Editing an antibody Fv against a Halogeometricum DUF7344 protein

The target was a DUF7344 domain-containing protein from Halogeometricum, or possibly one domain of it: MFETLADATPRRVLLALTDDAPVTVRTLARRVEPDSRVSSTRTVLRHQHLPKLERHGFVWWDRADGTVGRGSRWSDVRSILDAIEYPAERTVPA

The starting binder was an antibody Fv with these heavy and light chains: VH: QVQLVQSGAEVKKPGASVKVSCKASGYTVDDRHIHWVRQAPGQGLEWMGYIFFDDGVTKYNEKFKGKATMTSDTSASTAYMELSSLRSDDTAVYYCARLDPGYREALAYWGQGTTVTVSS VL: DIVMTQSPSTLSASVGDRVTITCKASQSIDTKLAWYQQKPGKAPKLLISDASTLQSGVPSRFSGSGSGTEFTLTISSLQPDDFATYFCQQSTSGRYTFGQGTKLEIK

The predicted pose of the binder on its target:
């Protein structure tokens, strides 16, 4: 689970889907790599990152219509993202 | 602030077609999508599909493929749904609806509904 | 594909009662469930998203719970404004399915 999120791009995908879902792959590409060409980012998303995230259940990806949304295991994603981004704050008792 | 205003009621004969419109206001529609939901008299809600404004990407409930055609006009902030080859069991109220960005995959904003009546 | 089954289909209750409406999914939908209220002649109104997140402006007497396949909507103390039809809805894989509805009537 943490291996899937070690690369910054998969983490940016999950963060983008936290803000808004579903989205098109084109829109997702613009949001996760705004300084890159959309076509290049779409290719990397379709061949590398979306298949991995889909296998873990973190996203659903409809290849036919080019849409992506929050997967069946989305509740696990929120906890994992919180643990990665704010580990010190999550471990401090209230 | 966010508003969805639908076209008025329609009465049609079997075999005709109808095009319902849904004008969005109070937000930018570029990356957004509009859902269509129907409700037959005395019945529950049925999801028909959605359309993205920017690139026209659609997803249909299989039940309505071939019956419904969704289109959009981003410059007019308007989504359309056309029903073809109308039958009496197409009589229903048709709603457009959309998500609030903060409410994820739940339909926070609804149009007022368009009643389509199909009768001889 | 995912069937949402609500129970009961009709519920009679009095003002002040605590009521619970149940929604079952034919397969796990995690927390991808919303609850709507609909009054005759009106569009549905969103009450709860993500199984338990209360929509802004919805009274705190409404609450939702559950995950996986079983979900509940609870109204802790019924008010006259609460007599309506309630629908659950799932959104897994970007495909939406509504339950058949629960009509909440005055006893």
């Amino acid at each position: 689970m943490f291996e899937t999120l070690a690369d910054a791009t998969p983490r940016r995908v999950l963060l983008a889907l936290t803000d808004d879902a579903p989205v098109t792959v084109r829109t997702l590409a613009r949001r996760v790599e705004p300084d890159s060409r959309v076509s290049s980012t779409r290719t990397v998303l379709r061949h590398q990152h979306l298949p991995k995230l889909e296998r873990h259940g973190f996203v659903w990806w409809d290849r036919a219509d080019g849409t992506v949304g929050r997967g069946s295991r989305w509740s696990d994603v929120r906890s994992i993202l919180d643990a990665i981004e704010y580990p010190a704050e999550r471990t401090v008792p209230a | 602030q966010v508003q969805l205003v639908q076209s008025g009621a329609e009465v049609k004969k079997p075999g005709a077609s109808v095009k319902v419109s849904c004008k969005a206001s109070g937000y930018t529609v570029d990356d957004r999508h509009i859902h269509w939901v129907r409700q037959a008299p005395g019945q529950g809600l049925e999801w028909m599909g959605y359309i993205f404004f920017d690139d026209g990407v659609t997803k249909y409930n299989e039940k309505f493929k071939g019956k419904a055609t969704m289109t959009s006009d981003t410059s007019a902030s308007t989504a359309y749904m056309e029903l073809s080859s109308l039958r009496s069991d197409d009589t229903a109220v048709y709603y457009c609806a959309r998500l609030d960005p903060g409410y994820r995959e739940a339909l926070a904003y609804w149009g007022q509904g368009t009643t389509v009546t199909v009768s001889s | 594909d995912i069937v949402m089954t609500q129970s009961p289909s009709t519920l009679s209750a009095s003002v002040g009662d605590r009521v619970t409406i149940t929604c079952k999914a034919s397969q796990s939908i995690d927390t991808k469930l919303a609850w709507y209220q609909q009054k005759p002649g009106k569009a549905p109104k969103l009450l709860i998203s993500d199984a338990s997140t209360l929509q802004s402006g919805v009274p705190s007497r409404f609450s939702g719970s559950g995950s996986g396949t079983e979900f509940t909507l609870t109204i802790s103390s019924l008010q006259p404004d609460d007599f309506a039809t309630y629908f659950c809805q799932q959104s897994t894989s970007g495909r939406y399915t509504f339950g058949q509805g629960t009509k909440l009537e005055i006893k």

The site spanned helices, strands and loops. It included a target loop running from Asp20 through Pro22 to Thr24, a helix bearing Arg30 and Arg31, an acidic patch of Asp62 and Asp65 near Trp60, and Arg70 on a strand. Binder residues are labelled heavy or light and numbered sequentially along each chain, without an antibody numbering scheme. All structures and binding effects described here were computed, not measured. Each mutant was made from, and compared with, the best design so far, called the template.

The first edit was heavy Asp31Glu, in CDR-H1, where the aspartate lay against target Thr27 and formed a salt bridge with Arg30. Predicted affinity increased, and the mutant became the template. The glutamate kept both contacts and added a salt bridge to target Arg31, while heavy Glu105 gained one to target Arg70. The extra methylene probably helped a single carboxylate engage both helix arginines at once.

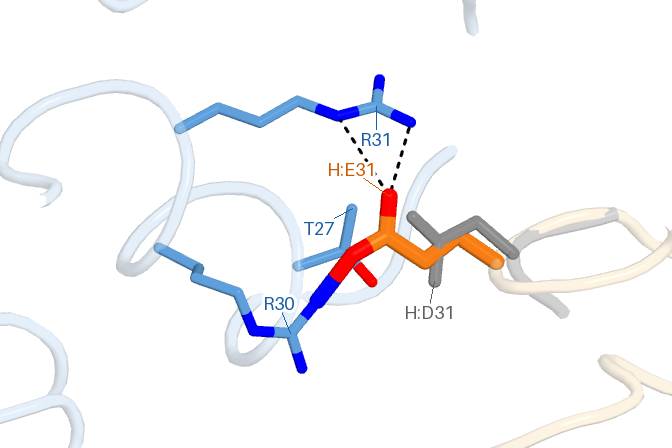
Heavy Asp31Glu, with the old side chain in gray, the new one in orange, and target Thr27, Arg30 and Arg31 in blue. Dashes in these pictures mark polar contacts in a single prediction; the text counts only contacts that most of the models share.

Heavy Phe52Tyr added a hydroxyl to a CDR-H2 ring that nestled against target Pro22, Val23, Thr24 and Thr67. The result was a large predicted loss. The mutant could not be placed on the target with confidence, so its contacts are unknown, but the patch may have lacked room or a hydrogen-bond partner for the hydroxyl.

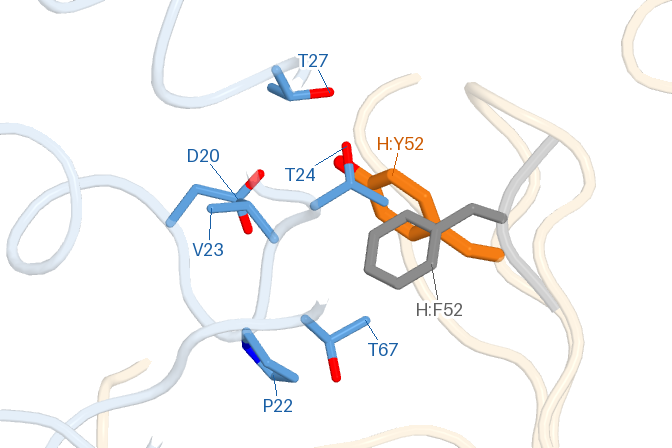
Heavy Phe52Tyr among target Pro22, Val23, Thr24 and Thr67.

In CDR-L3, light Gly94Arg replaced a glycine that only grazed target Trp60. This mutant severely underperformed in silico and gave no reliable model of the complex. Arginine may have been too bulky here, or the loop may have needed a backbone shape that glycine adopts most easily.

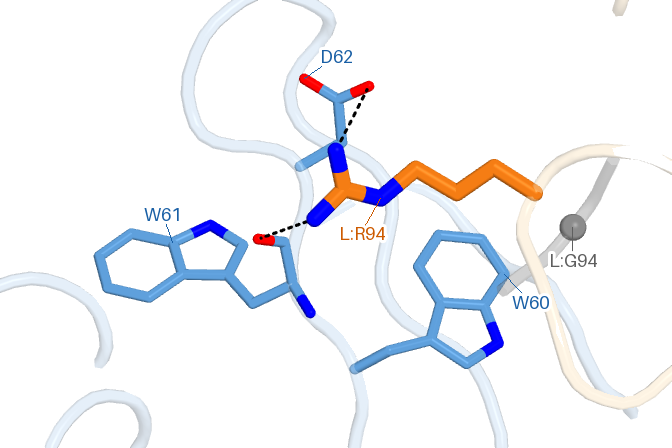
Light Gly94Arg beside target Trp60, Trp61 and Asp62.

Heavy Phe52Trp enlarged the ring resting on target Pro22, Val23, Thr24 and Thr67. Predicted affinity decreased sharply, and no convincing binding mode emerged. Together with the tyrosine result, this suggested a snug nonpolar fit in which aromatic residues were not interchangeable.

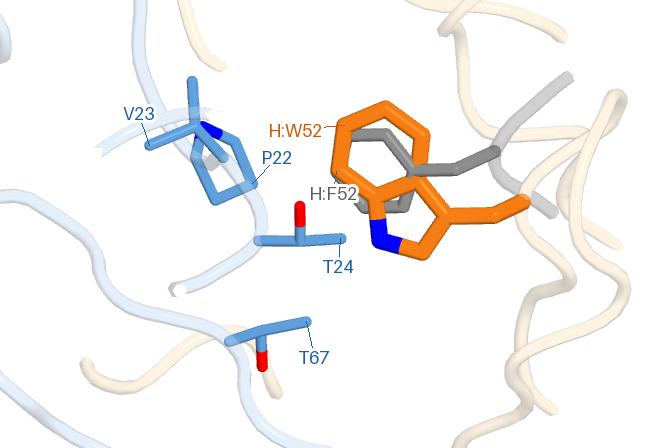
Heavy Phe52Trp with target Pro22, Val23, Thr24 and Thr67.

Heavy Glu105Thr changed the CDR-H3 glutamate that was paired with target Arg70. The edit was predicted to be highly deleterious, leaving the binder's position uncertain. A short, neutral, branched side chain plausibly complemented the arginine less well than a long acidic one, and it may also have disturbed the loop.

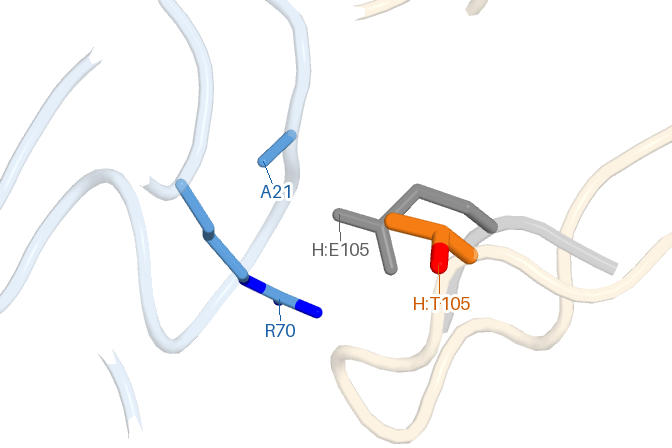
Heavy Glu105Thr near target Ala21 and Arg70.

Heavy Lys59Gly removed a CDR-H2 side chain that leaned on target Trp60 and formed salt bridges with Asp62 and Asp65. There was a predicted loss, so the lysine stayed. Glycine barely reached target Asp65. Elsewhere, heavy Tyr50 met target Thr67, heavy Tyr103 made a backbone hydrogen bond to target Arg70, and heavy Arg104 no longer sat close to that arginine. These changes apparently could not replace a lysine whose hydrocarbon stem suited the tryptophan and whose charged tip suited the acids.

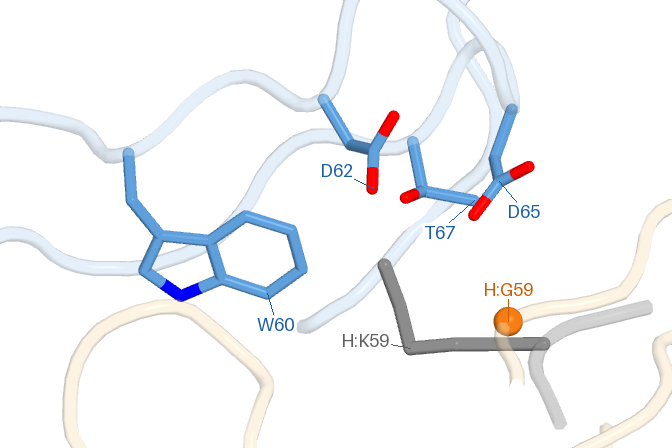
Heavy Lys59Gly facing target Trp60, Asp62, Asp65 and Thr67.

Heavy Arg104Pro replaced a CDR-H3 arginine lying near target Arg70 and Arg78. The mutant outperformed the template in silico and took its place. Proline made only glancing contact with target Arg70, and heavy Glu105 lost its salt bridge to that residue. Relief of repulsion between positive charges was the likely benefit, perhaps with some stiffening of the loop. The result also suggested that heavy Glu105 offered more than its salt bridge.

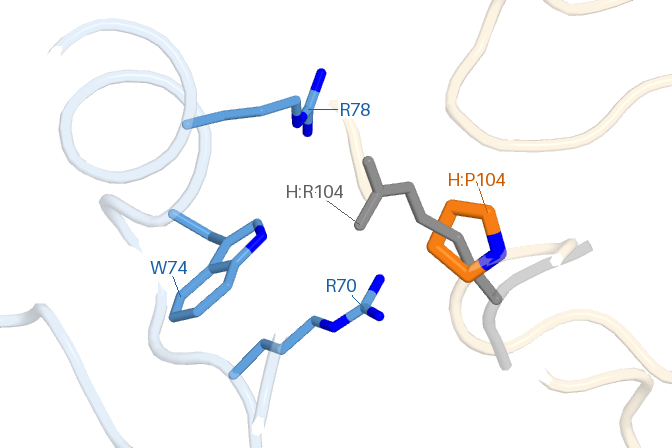
Heavy Arg104Pro with target Arg70, Trp74 and Arg78.

In CDR-H1, heavy His33Tyr exchanged a ring that rested against target Pro22. It was predicted to be very harmful, and the complex could not be modelled reliably. Tyrosine often stacks well on proline, but here it may have been too long for the space that histidine filled.

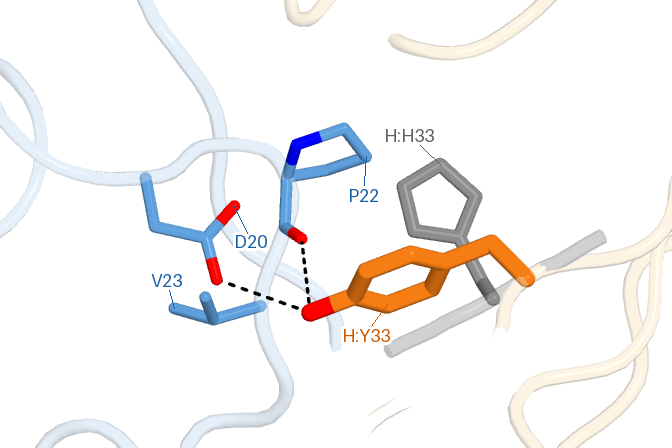
Heavy His33Tyr beside target Asp20, Pro22 and Val23.

Heavy Glu105Arg reversed the charge of a residue that still lay against target Arg70. Predicted affinity decreased steeply, with no trustworthy bound structure to inspect. Repulsion from the target arginine may have contributed. Since neutral threonine had also fared badly, the position seemed to favor glutamate's combination of length and negative charge.

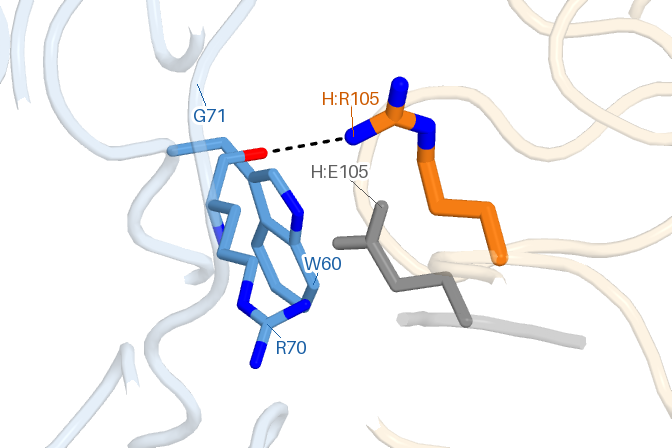
Heavy Glu105Arg near target Trp60, Arg70 and Gly71.

Light Thr92Ser trimmed a methyl group from a CDR-L3 residue with no lasting target contact. The edit was predicted to be neutral and was not kept. Serine did not engage the target either, so the methyl presumably mattered little to the interface.

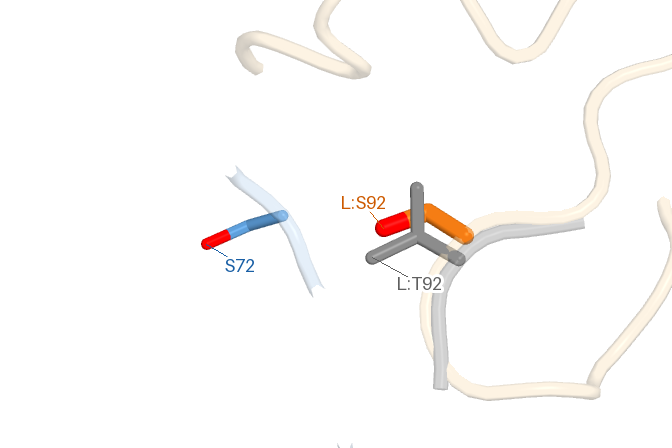
Light Thr92Ser with target Ser72.

Heavy Leu99Asn altered a CDR-H3 leucine that brushed target Ala21 and Pro22. It brought a predicted gain and was carried into the template. Asparagine formed hydrogen bonds with target Asp20 and the backbone of Ala21, and heavy Pro104 now settled against those same residues. A polar amide probably suited this loop edge better than a similarly sized hydrocarbon, which could offer nothing to its carboxylate and backbone groups.

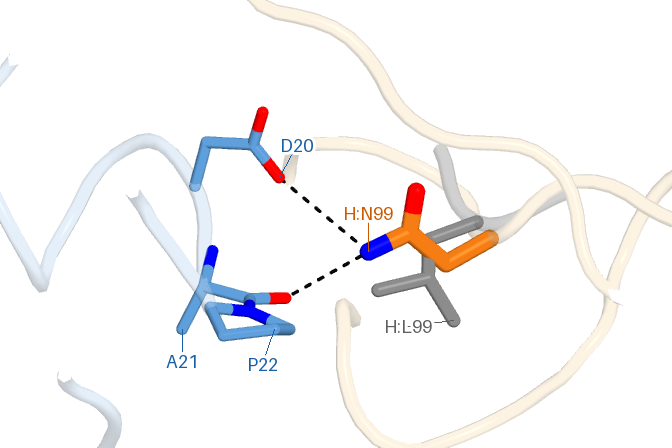
Heavy Leu99Asn alongside target Asp20, Ala21 and Pro22.

Heavy Glu31Asp shortened the glutamate that touched target Thr27 and bridged Arg30 and Arg31, restoring the starting residue. This was predicted to be harmless, though with no advantage, and the template kept glutamate. Aspartate held on to target Thr27 and Arg31 but lost Arg30. The contacts did not explain why length had mattered earlier and not now; the value of an edit can depend on the design around it.

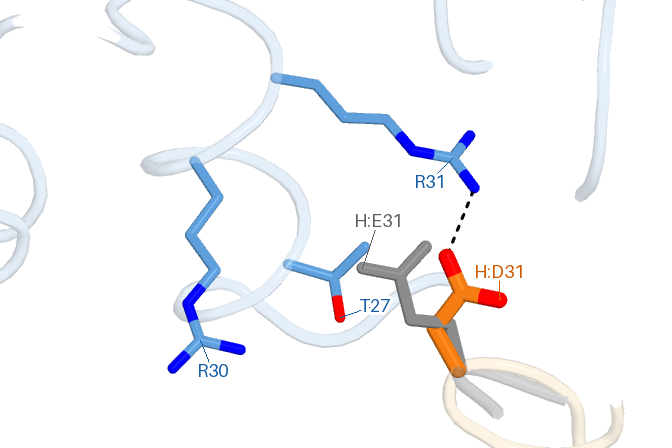
Heavy Glu31Asp facing target Thr27, Arg30 and Arg31.

Heavy Gly102Asp put an acid at a CDR-H3 position that skimmed target Asp19 and Arg70. Predicted affinity was essentially unchanged, and glycine was retained. The aspartate found no steady partner, while light Lys32 lost its hydrogen bond to the backbone of target Gly71. The added charge probably pointed toward solvent.

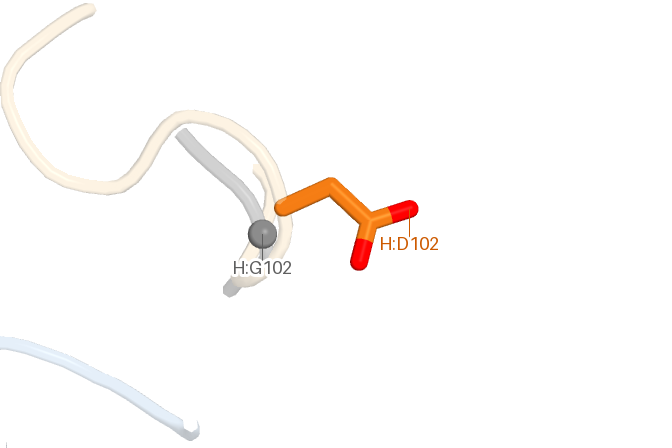
Heavy Gly102Asp, with no target residue near enough to be drawn.

Light Asp30Gly removed a CDR-L1 side chain that had made hydrogen bonds to target Trp74 and Ser75 in the starting design, but in this template only lightly touched Ser72 and Ser75. The mutant matched the template in silico and was set aside. Glycine made no persistent contact, which suggested that this edge of the interface was by then contributing little.

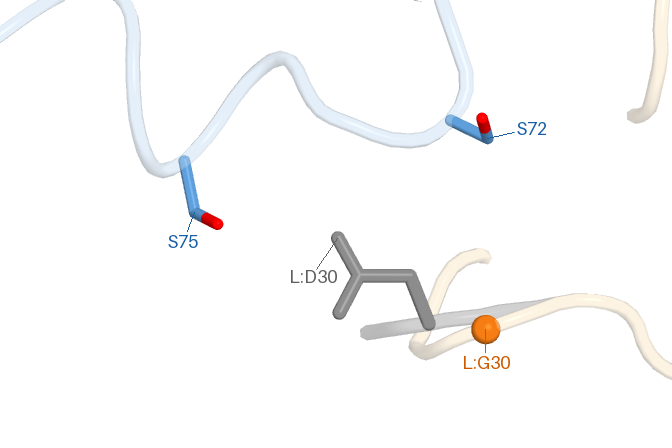
Light Asp30Gly near target Ser72 and Ser75.

Heavy Phe52Glu swapped the ring covering target Pro22, Val23, Thr24 and Thr67 for a carboxylate. A large predicted loss followed, and no dependable bound arrangement was found. Glutamate likely gave up the ring's packing while bringing a charge to a patch that could not compensate for the water it would have to shed.

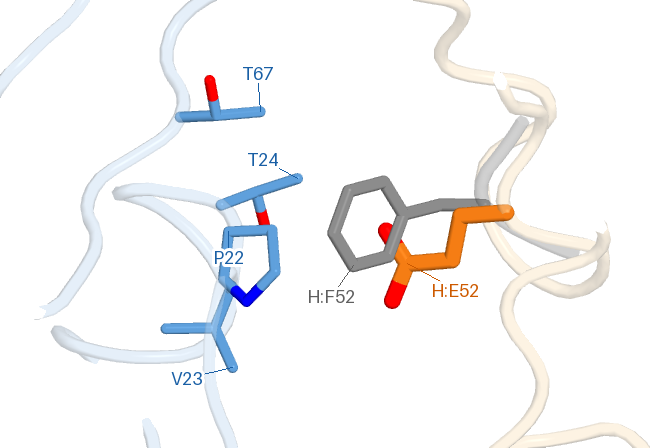
Heavy Phe52Glu among target Pro22, Val23, Thr24 and Thr67.

Light Ser93Tyr enlarged a CDR-L3 residue that sat against target Trp60. It was predicted to be neutral, and serine remained. Tyrosine lay against the same tryptophan without finding another partner, so its larger surface apparently added little useful packing.

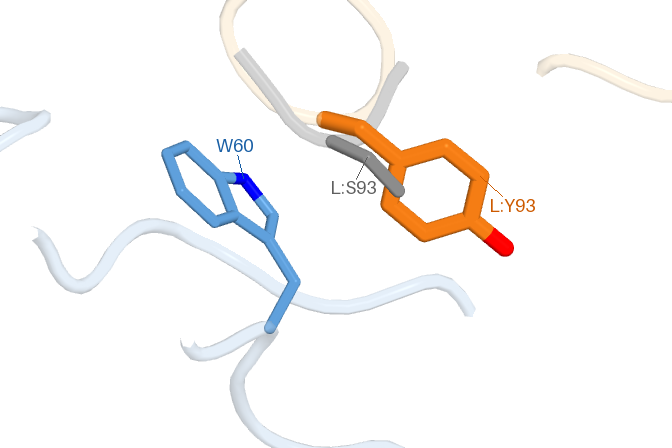
Light Ser93Tyr beside target Trp60.

The best design overall carried heavy Asp31Glu + heavy Leu99Asn + heavy Arg104Pro. It far outperformed the starting design in silico, and its interface was modelled with confidence. Its sequences were: VH: QVQLVQSGAEVKKPGASVKVSCKASGYTVDERHIHWVRQAPGQGLEWMGYIFFDDGVTKYNEKFKGKATMTSDTSASTAYMELSSLRSDDTAVYYCARNDPGYPEALAYWGQGTTVTVSS VL: DIVMTQSPSTLSASVGDRVTITCKASQSIDTKLAWYQQKPGKAPKLLISDASTLQSGVPSRFSGSGSGTEFTLTISSLQPDDFATYFCQQSTSGRYTFGQGTKLEIK

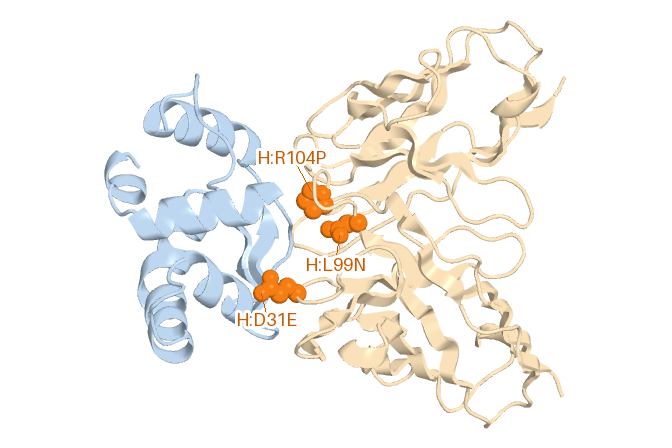
The whole final complex, with the target in pale blue, the binder in pale orange, and the side chains that differ from the start as orange spheres.

Overall, the predictions favored a binder that gripped the target loop around Pro22 with its heavy chain. Heavy Phe52, His33 and Tyr50 all packed against that proline, while heavy Asp55 and Val57 met target Thr24. Ring identity appeared critical: tyrosine, tryptophan and glutamate at heavy 52, and tyrosine at heavy 33, all gave large predicted losses. The polar end of the loop, at target Asp20 and Ala21, was best served by a hydrogen-bonding amide at heavy 99, alongside a salt bridge from heavy Arg32 and compact packing from heavy Pro104.

Around this core, the predictions favored complementary charge. That meant lysine at heavy 59 for target Trp60, Asp62 and Asp65, glutamate at heavy 105 beside target Arg70, and an acid at heavy 31 for the helix arginines, with glutamate at least as good as aspartate. They argued against arginine at heavy 104 or 105, near target Arg70, and against arginine in place of light Gly94. Light positions 30, 92 and 93 and heavy position 102 each tolerated the one substitution tried, without a predicted gain.